# Shaping a minibinder against a Micrococcales helix-turn-helix protein

The starting design is a minibinder of 90 residues, with three strands followed by three helices. Modelling cannot settle on where it sits against its target, a helix-turn-helix domain-containing protein from Micrococcales.

Target sequence: MTDSTITVTAKRWTHGWELHIGSEDVTQVGSLAHADQQIRDYLDTMDPDVDHSQWTINLVPDQGYEEISQARQARREAEAAEALAAQKIRHVVHTMRHSRGYSITDTAALLGISRARVSQLEKGTDDLVA

Starting design: EDVFEFEIRGDVVYVKIKTKDGSFIAPVLYREVKRLARKLKISEPKALEIIREFRIKNISRELPGEDREKIEELADLFVEFERELLEALQ

Each trial makes one edit to the binder and is compared with the parent sequence, the best design up to that point. All the structures and all the changes in binding come from computation, and none from measurement.

## The binder's helices and second strand

Problem: Trial 1 is K39E, in the binder's first helix. With no dependable pose, K39 has no known partner. What does reversing its charge do?

Solution: The edit is predicted to be neutral and is not kept. The binder still has no settled position, so we learn little about which charge belongs here.

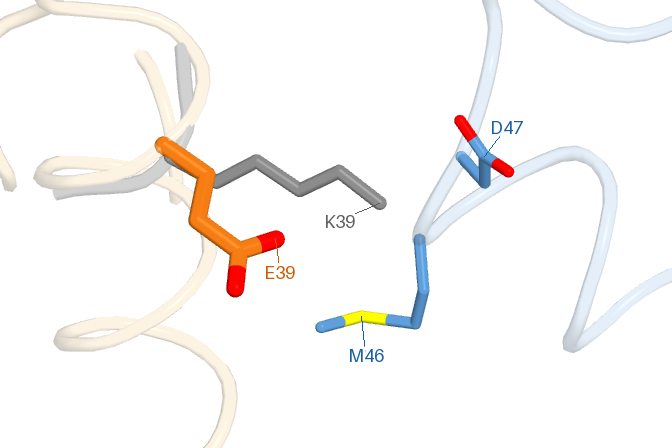
K39E near target M46 and D47, with the old side chain gray, the new one orange and target residues blue. These views use one predicted model apiece and draw its polar contacts as dashes; some don't hold up in repeat predictions, and the text doesn't count them.

Problem: Trial 2 is L89I, near the end of the third helix, where contacts are likewise unknown. Does moving the branch of a hydrophobic side chain matter?

Solution: Predicted binding stays about level, and L89 remains. The pose is as uncertain as before.

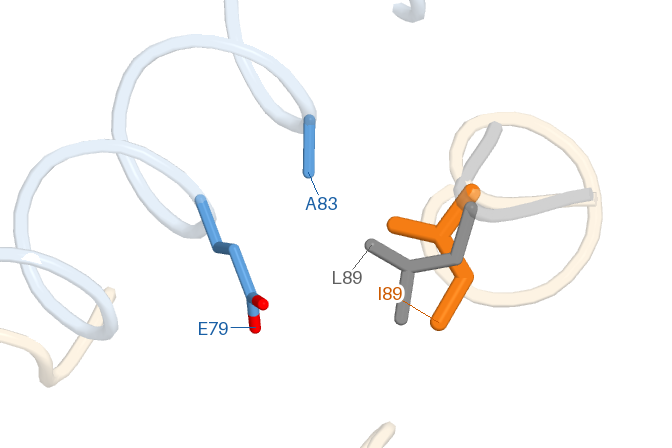
L89I with target E79 and A83.

Problem: Trial 3, K16I, replaces a long, charged side chain on the second strand, also without an assigned partner, with a compact hydrophobic one. What follows?

Solution: A predicted gain, and K16I enters the parent sequence. The binder now has a defined pose, with I16 resting against target H15. Isoleucine branches at its beta carbon, a shape that suits strands, so it may steady the sheet while offering the histidine ring a nonpolar surface.

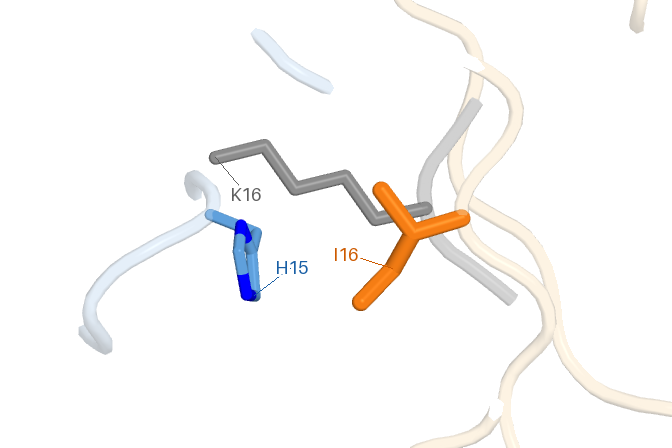
K16I beside target H15.

Problem: Binder L85, in the third helix, lies against target Q87. How does the small, polar serine of trial 4, L85S, fare?

Solution: It brings a large predicted loss, and the pose becomes uncertain again. One contact seems too little to explain so much. Leucine favors helices more than serine does and may also support the binder's own core.

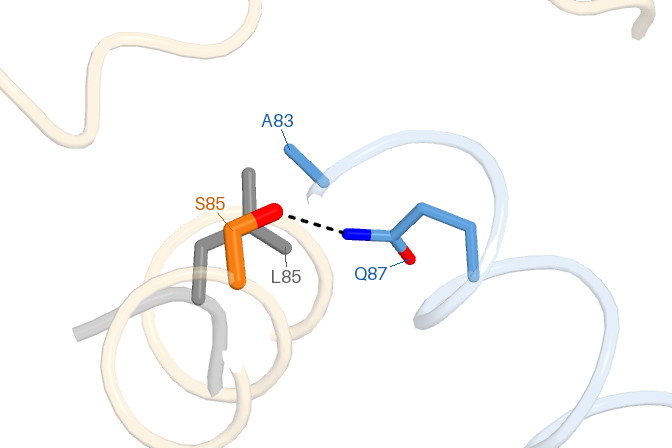
L85S with target A83 and Q87.

## The strand face and its surroundings

Problem: Binder Y14, on the second strand, touches target W13, E18 and Q28 and hydrogen bonds to E18. Can asparagine, another hydrogen bonder, stand in for it in trial 5, Y14N?

Solution: The edit is predicted to be harmful, and no reliable pose remains. Asparagine probably lacks both the reach and the broad surface of the ring.

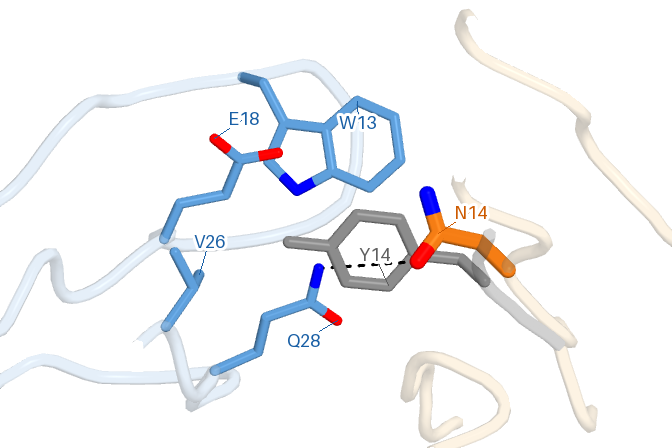
Y14N among target W13, E18, V26 and Q28.

Problem: Trial 6, Y14L, offers a hydrophobic side chain to the same three target residues. Is that what this position needs?

Solution: Leucine is predicted to diminish binding sharply, again leaving the binder without a clear placement. It has neither a flat ring to lay beside target W13 nor a hydroxyl for E18, and either absence could matter.

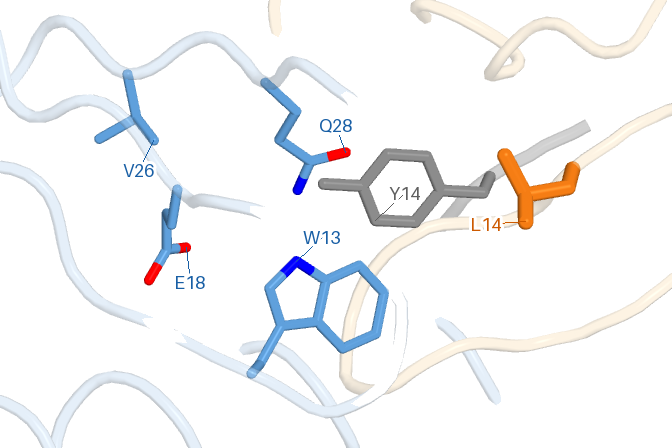
Y14L among target W13, E18, V26 and Q28.

Problem: In the neighboring first helix, binder R35 forms a salt bridge with target D25. What happens with a different positive group, in trial 7, R35K?

Solution: The swap is predicted to be harmless, with no advantage, so R35 stays. Lysine keeps the bridge and also touches target M46, while binder E7 loses contact with target W13. The charge seems to matter more than the group carrying it.

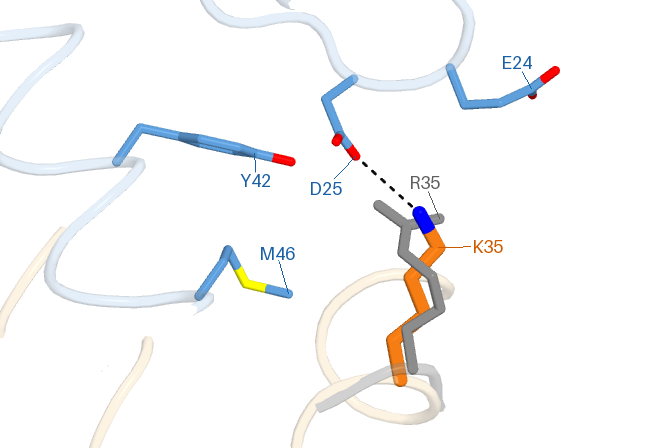
R35K with target E24, D25, Y42 and M46.

Problem: Binder V12, on the second strand, leans on target V26. What comes of trimming it in trial 8, V12A?

Solution: Predicted binding hardly moves, and V12 is retained. Alanine makes no lasting target contact. Binder E7 also leaves target W13, and binder E32 is no longer close to the like-charged target D25. Either the valine contributes little, or the eased repulsion offsets the lost packing.

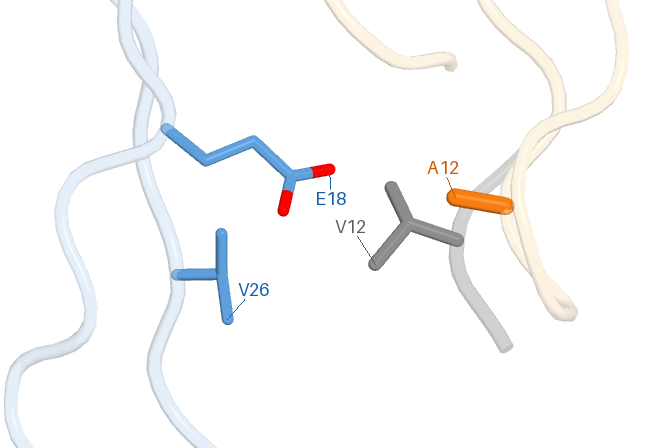
V12A with target E18 and V26.

Problem: Trial 9, Y14E, puts a carboxylate where tyrosine meets target W13, E18 and Q28. How does the site respond?

Solution: The predicted loss is large, and the pose is unresolved. Glutamate may repel target E18, but the two uncharged replacements also fare poorly. The likely common cause is the removal of a ring that packs broadly and holds a hydroxyl within reach of E18.

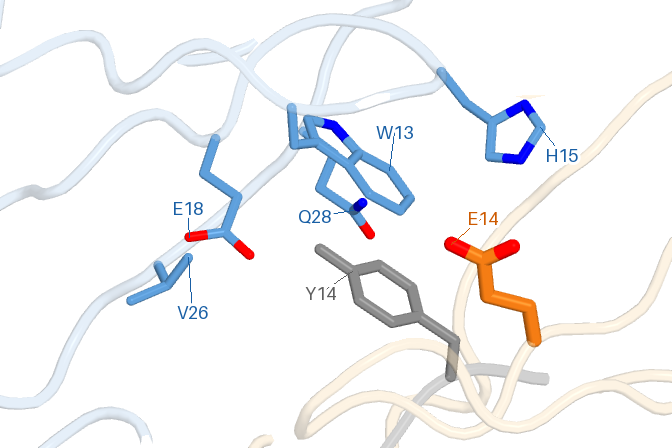
Y14E among target W13, H15, E18, V26 and Q28.

Problem: Binder D11, in the loop between the first two strands, touches target R76 and E77. With both charges nearby, what does trial 10, D11K, do?

Solution: It is predicted to boost binding greatly and joins K16I in the parent sequence. Yet K11 has no persistent target partner, so direct contacts do not explain the gain. Removing an acid near target E77, or making the binder less negative toward an acidic target, may help.

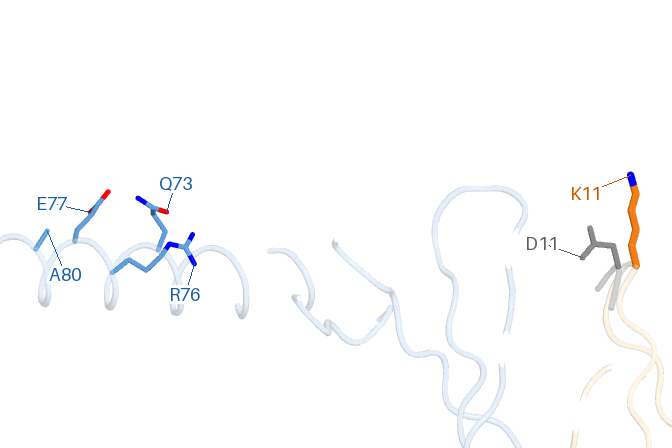
D11K with target Q73, R76, E77 and A80.

Problem: Binder R9, on the first strand, lies against target W13 and forms a salt bridge with E18. Can the long, uncharged methionine of trial 11, R9M, serve instead?

Solution: A large predicted loss follows, with no trustworthy pose. Methionine cannot pair with the acid, and it gives up the flat, charged group that lets arginine associate well with aromatic rings. Both roles may count.

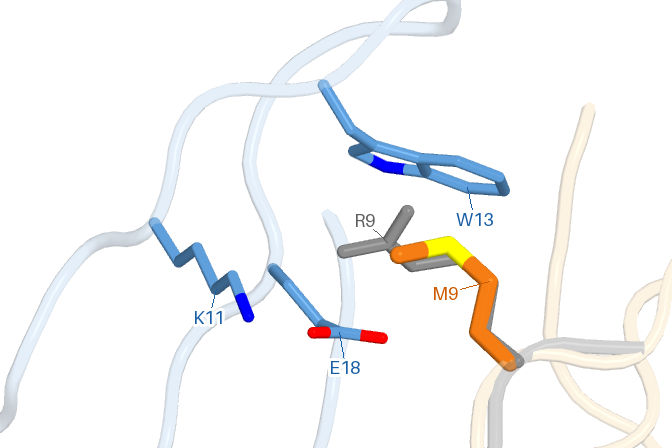
R9M with target K11, W13 and E18, the variant overlaid on the parent's pose.

## The second helix and the edge of the sheet

Problem: Binder R61, in the second helix, touches target H34 and Q37, hydrogen bonds to Q38 and forms a salt bridge with D41. How does tyrosine, also large and able to donate a hydrogen bond, do in trial 12, R61Y?

Solution: It is predicted to be very harmful. Y61 packs against target Q37 and D41 and hydrogen bonds to D41, but the charge pair and the contacts with H34 and Q38 are gone. One hydroxyl apparently cannot replace a group that serves several partners at once.

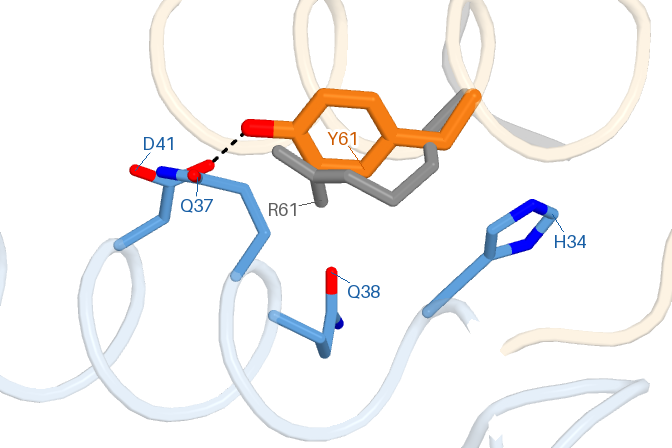
R61Y with target H34, Q37, Q38 and D41.

Problem: Binder I51, earlier in that helix, only grazes target T45 and M46. What does a longer, charged side chain bring in trial 13, I51R?

Solution: Predicted binding drops steeply. R51 just brushes target M46, and binder E32 gains a hydrogen bond to target Y42. These small changes do not account for the loss. Isoleucine may help pack the binder's own helices, in a space poorly suited to a charge.

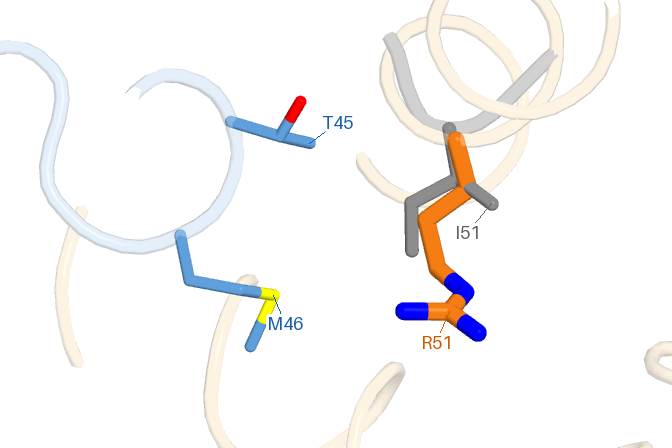
I51R with target T45 and M46.

Problem: Back on the sheet, binder I16 rests on target H15. Is its isomer equivalent in trial 14, I16L?

Solution: No, leucine gives a predicted loss, and it makes only glancing contact with H15. Since isoleucine outperforms both lysine and leucine here, its beta-branched shape probably matters beyond hydrophobicity alone.

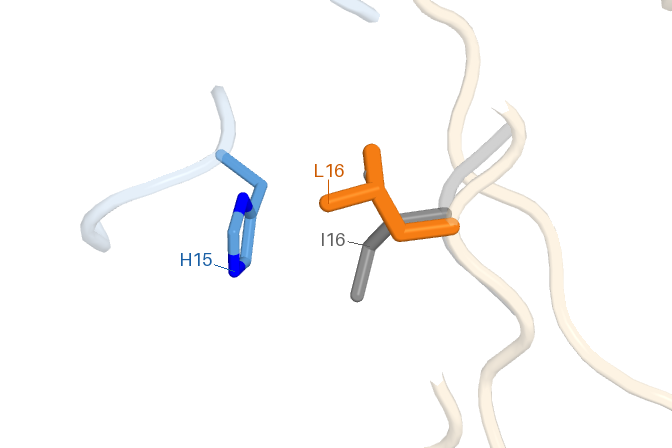
I16L beside target H15.

Problem: Binder K57, in the second helix, only just reaches target D41. What does arginine make of this position in trial 15, K57R?

Solution: The edit is predicted to be neutral and is set aside, even though R57 forms a salt bridge with D41 and a hydrogen bond to target T45. D41 already pairs with binder R61, and new polar contacts may only repay the cost of shedding water.

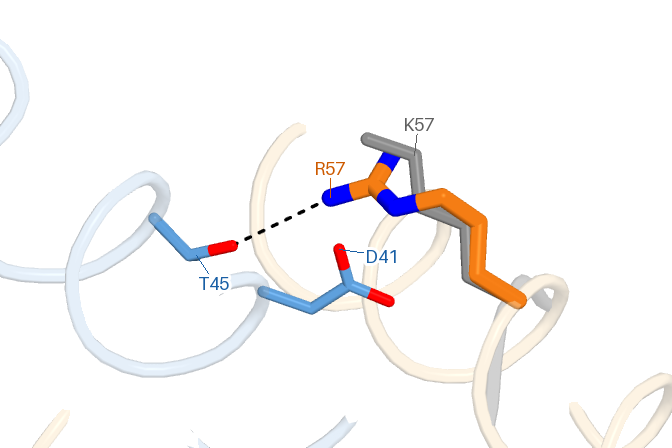
K57R with target D41 and T45.

## The first and third helices

Problem: Binder E32, in the first helix, packs against target Y42 and M46, in the neighborhood of the acidic D25. What is the effect of trial 16, E32K?

Solution: There is no appreciable predicted change, so E32 stays. The binder shifts its pose: K32 forms a salt bridge with target D25, hydrogen bonds to the backbone of E24 and touches D25 and M46, but not Y42. Binder I51 also settles against M46. The binder seems to trade one arrangement for another of similar worth.

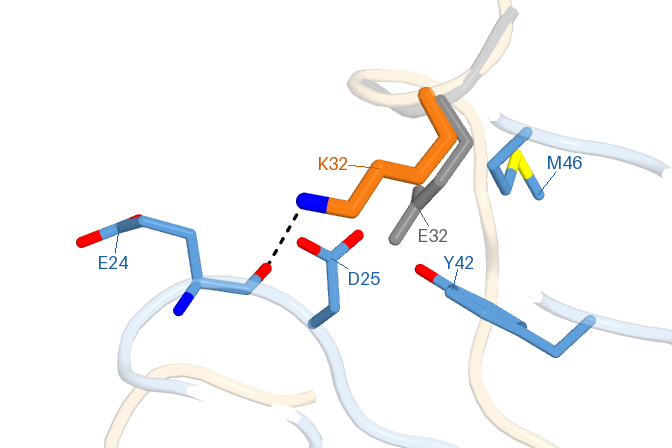
E32K with target E24, D25, Y42 and M46, the parent binder overlaid on the new pose.

Problem: Binder E84, in the third helix, has no regular contact with the target. What does reversing its charge do in trial 17, E84R?

Solution: The edit is predicted to be helpful and is carried forward. R84 has no regular target contact either, so the interface offers no explanation. Long-range attraction to the acidic target or a steadier helix are possibilities.

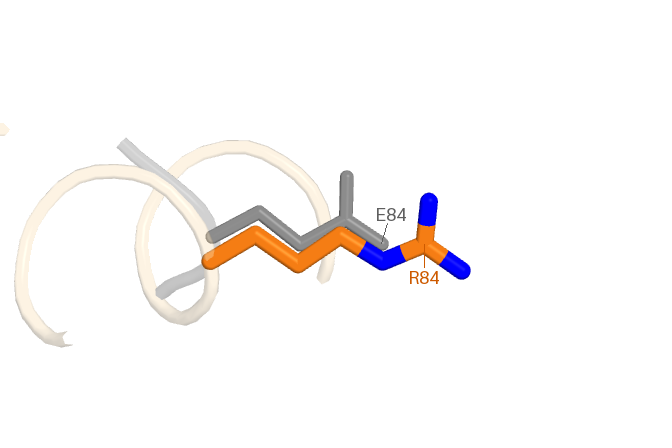
E84R, with no target residue near enough to draw.

Problem: Trial 18 tries R35K in a parent sequence that now includes D11K and E84R. R35 still pairs with target D25. Does the new background change the answer?

Solution: The edit is again predicted to be harmless but no better, and arginine remains. K35 keeps the salt bridge and touches target M46, while binder E32 gains contact with target Y42. Either basic residue appears adequate.

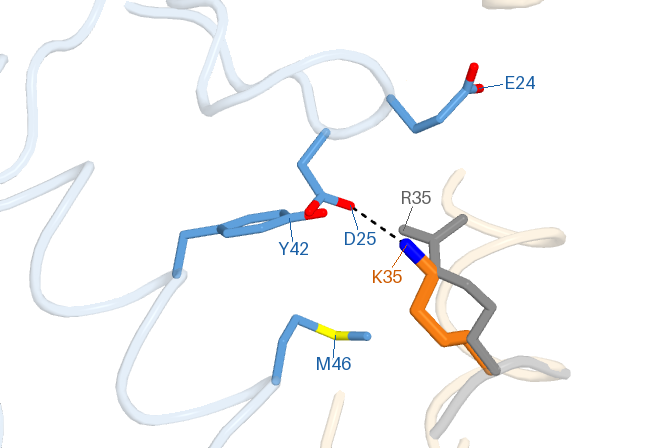
R35K with target E24, D25, Y42 and M46.

## What this target wants from a binder

The best design carries D11K, K16I and E84R. It has a confidently modelled interface and a large predicted gain over the start.

Final design: EDVFEFEIRGKVVYVIIKTKDGSFIAPVLYREVKRLARKLKISEPKALEIIREFRIKNISRELPGEDREKIEELADLFVEFERRLLEALQ

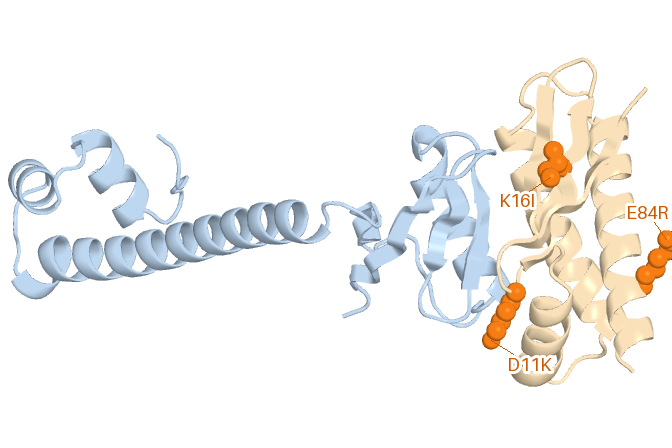
The final complex, with the target pale blue, the binder pale orange and the side chains that differ from the start as orange spheres.

On the binder's sheet, the predictions favor tyrosine at 14 and arginine at 9, each packing on target W13 and making a polar link to E18, along with beta-branched isoleucine at 16 against target H15. Binder E7 and I25, which go untested, also meet W13 and H15. V12 touches target V26 but tolerates alanine.

On the second helix, they favor arginine at 61, spanning target H34, Q37, Q38 and D41. Three untested binder residues complete that face: F54 lies across target Q38, D41, Y42 and T45, N58 hydrogen bonds to Q38, and E62 hydrogen bonds to H34 and the backbone of G30.

On the first helix, either arginine or lysine at 35 suits target D25, and position 32 accepts either charge. Binder L36 and L40 pack on target M46 and P48. K39 pairs with target D47, although its only edit comes before there is a pose to judge it by.

Away from steady target contact, the predictions favor basic over acidic residues at 11 and 84, and the hydrophobic I51 and L85 over the polar replacements tried. They argue against removing the ring at 14 or the positive charge at 9 and 61. They also caution against expecting every added salt bridge to help, since those from positions 32 and 57 bring no predicted gain.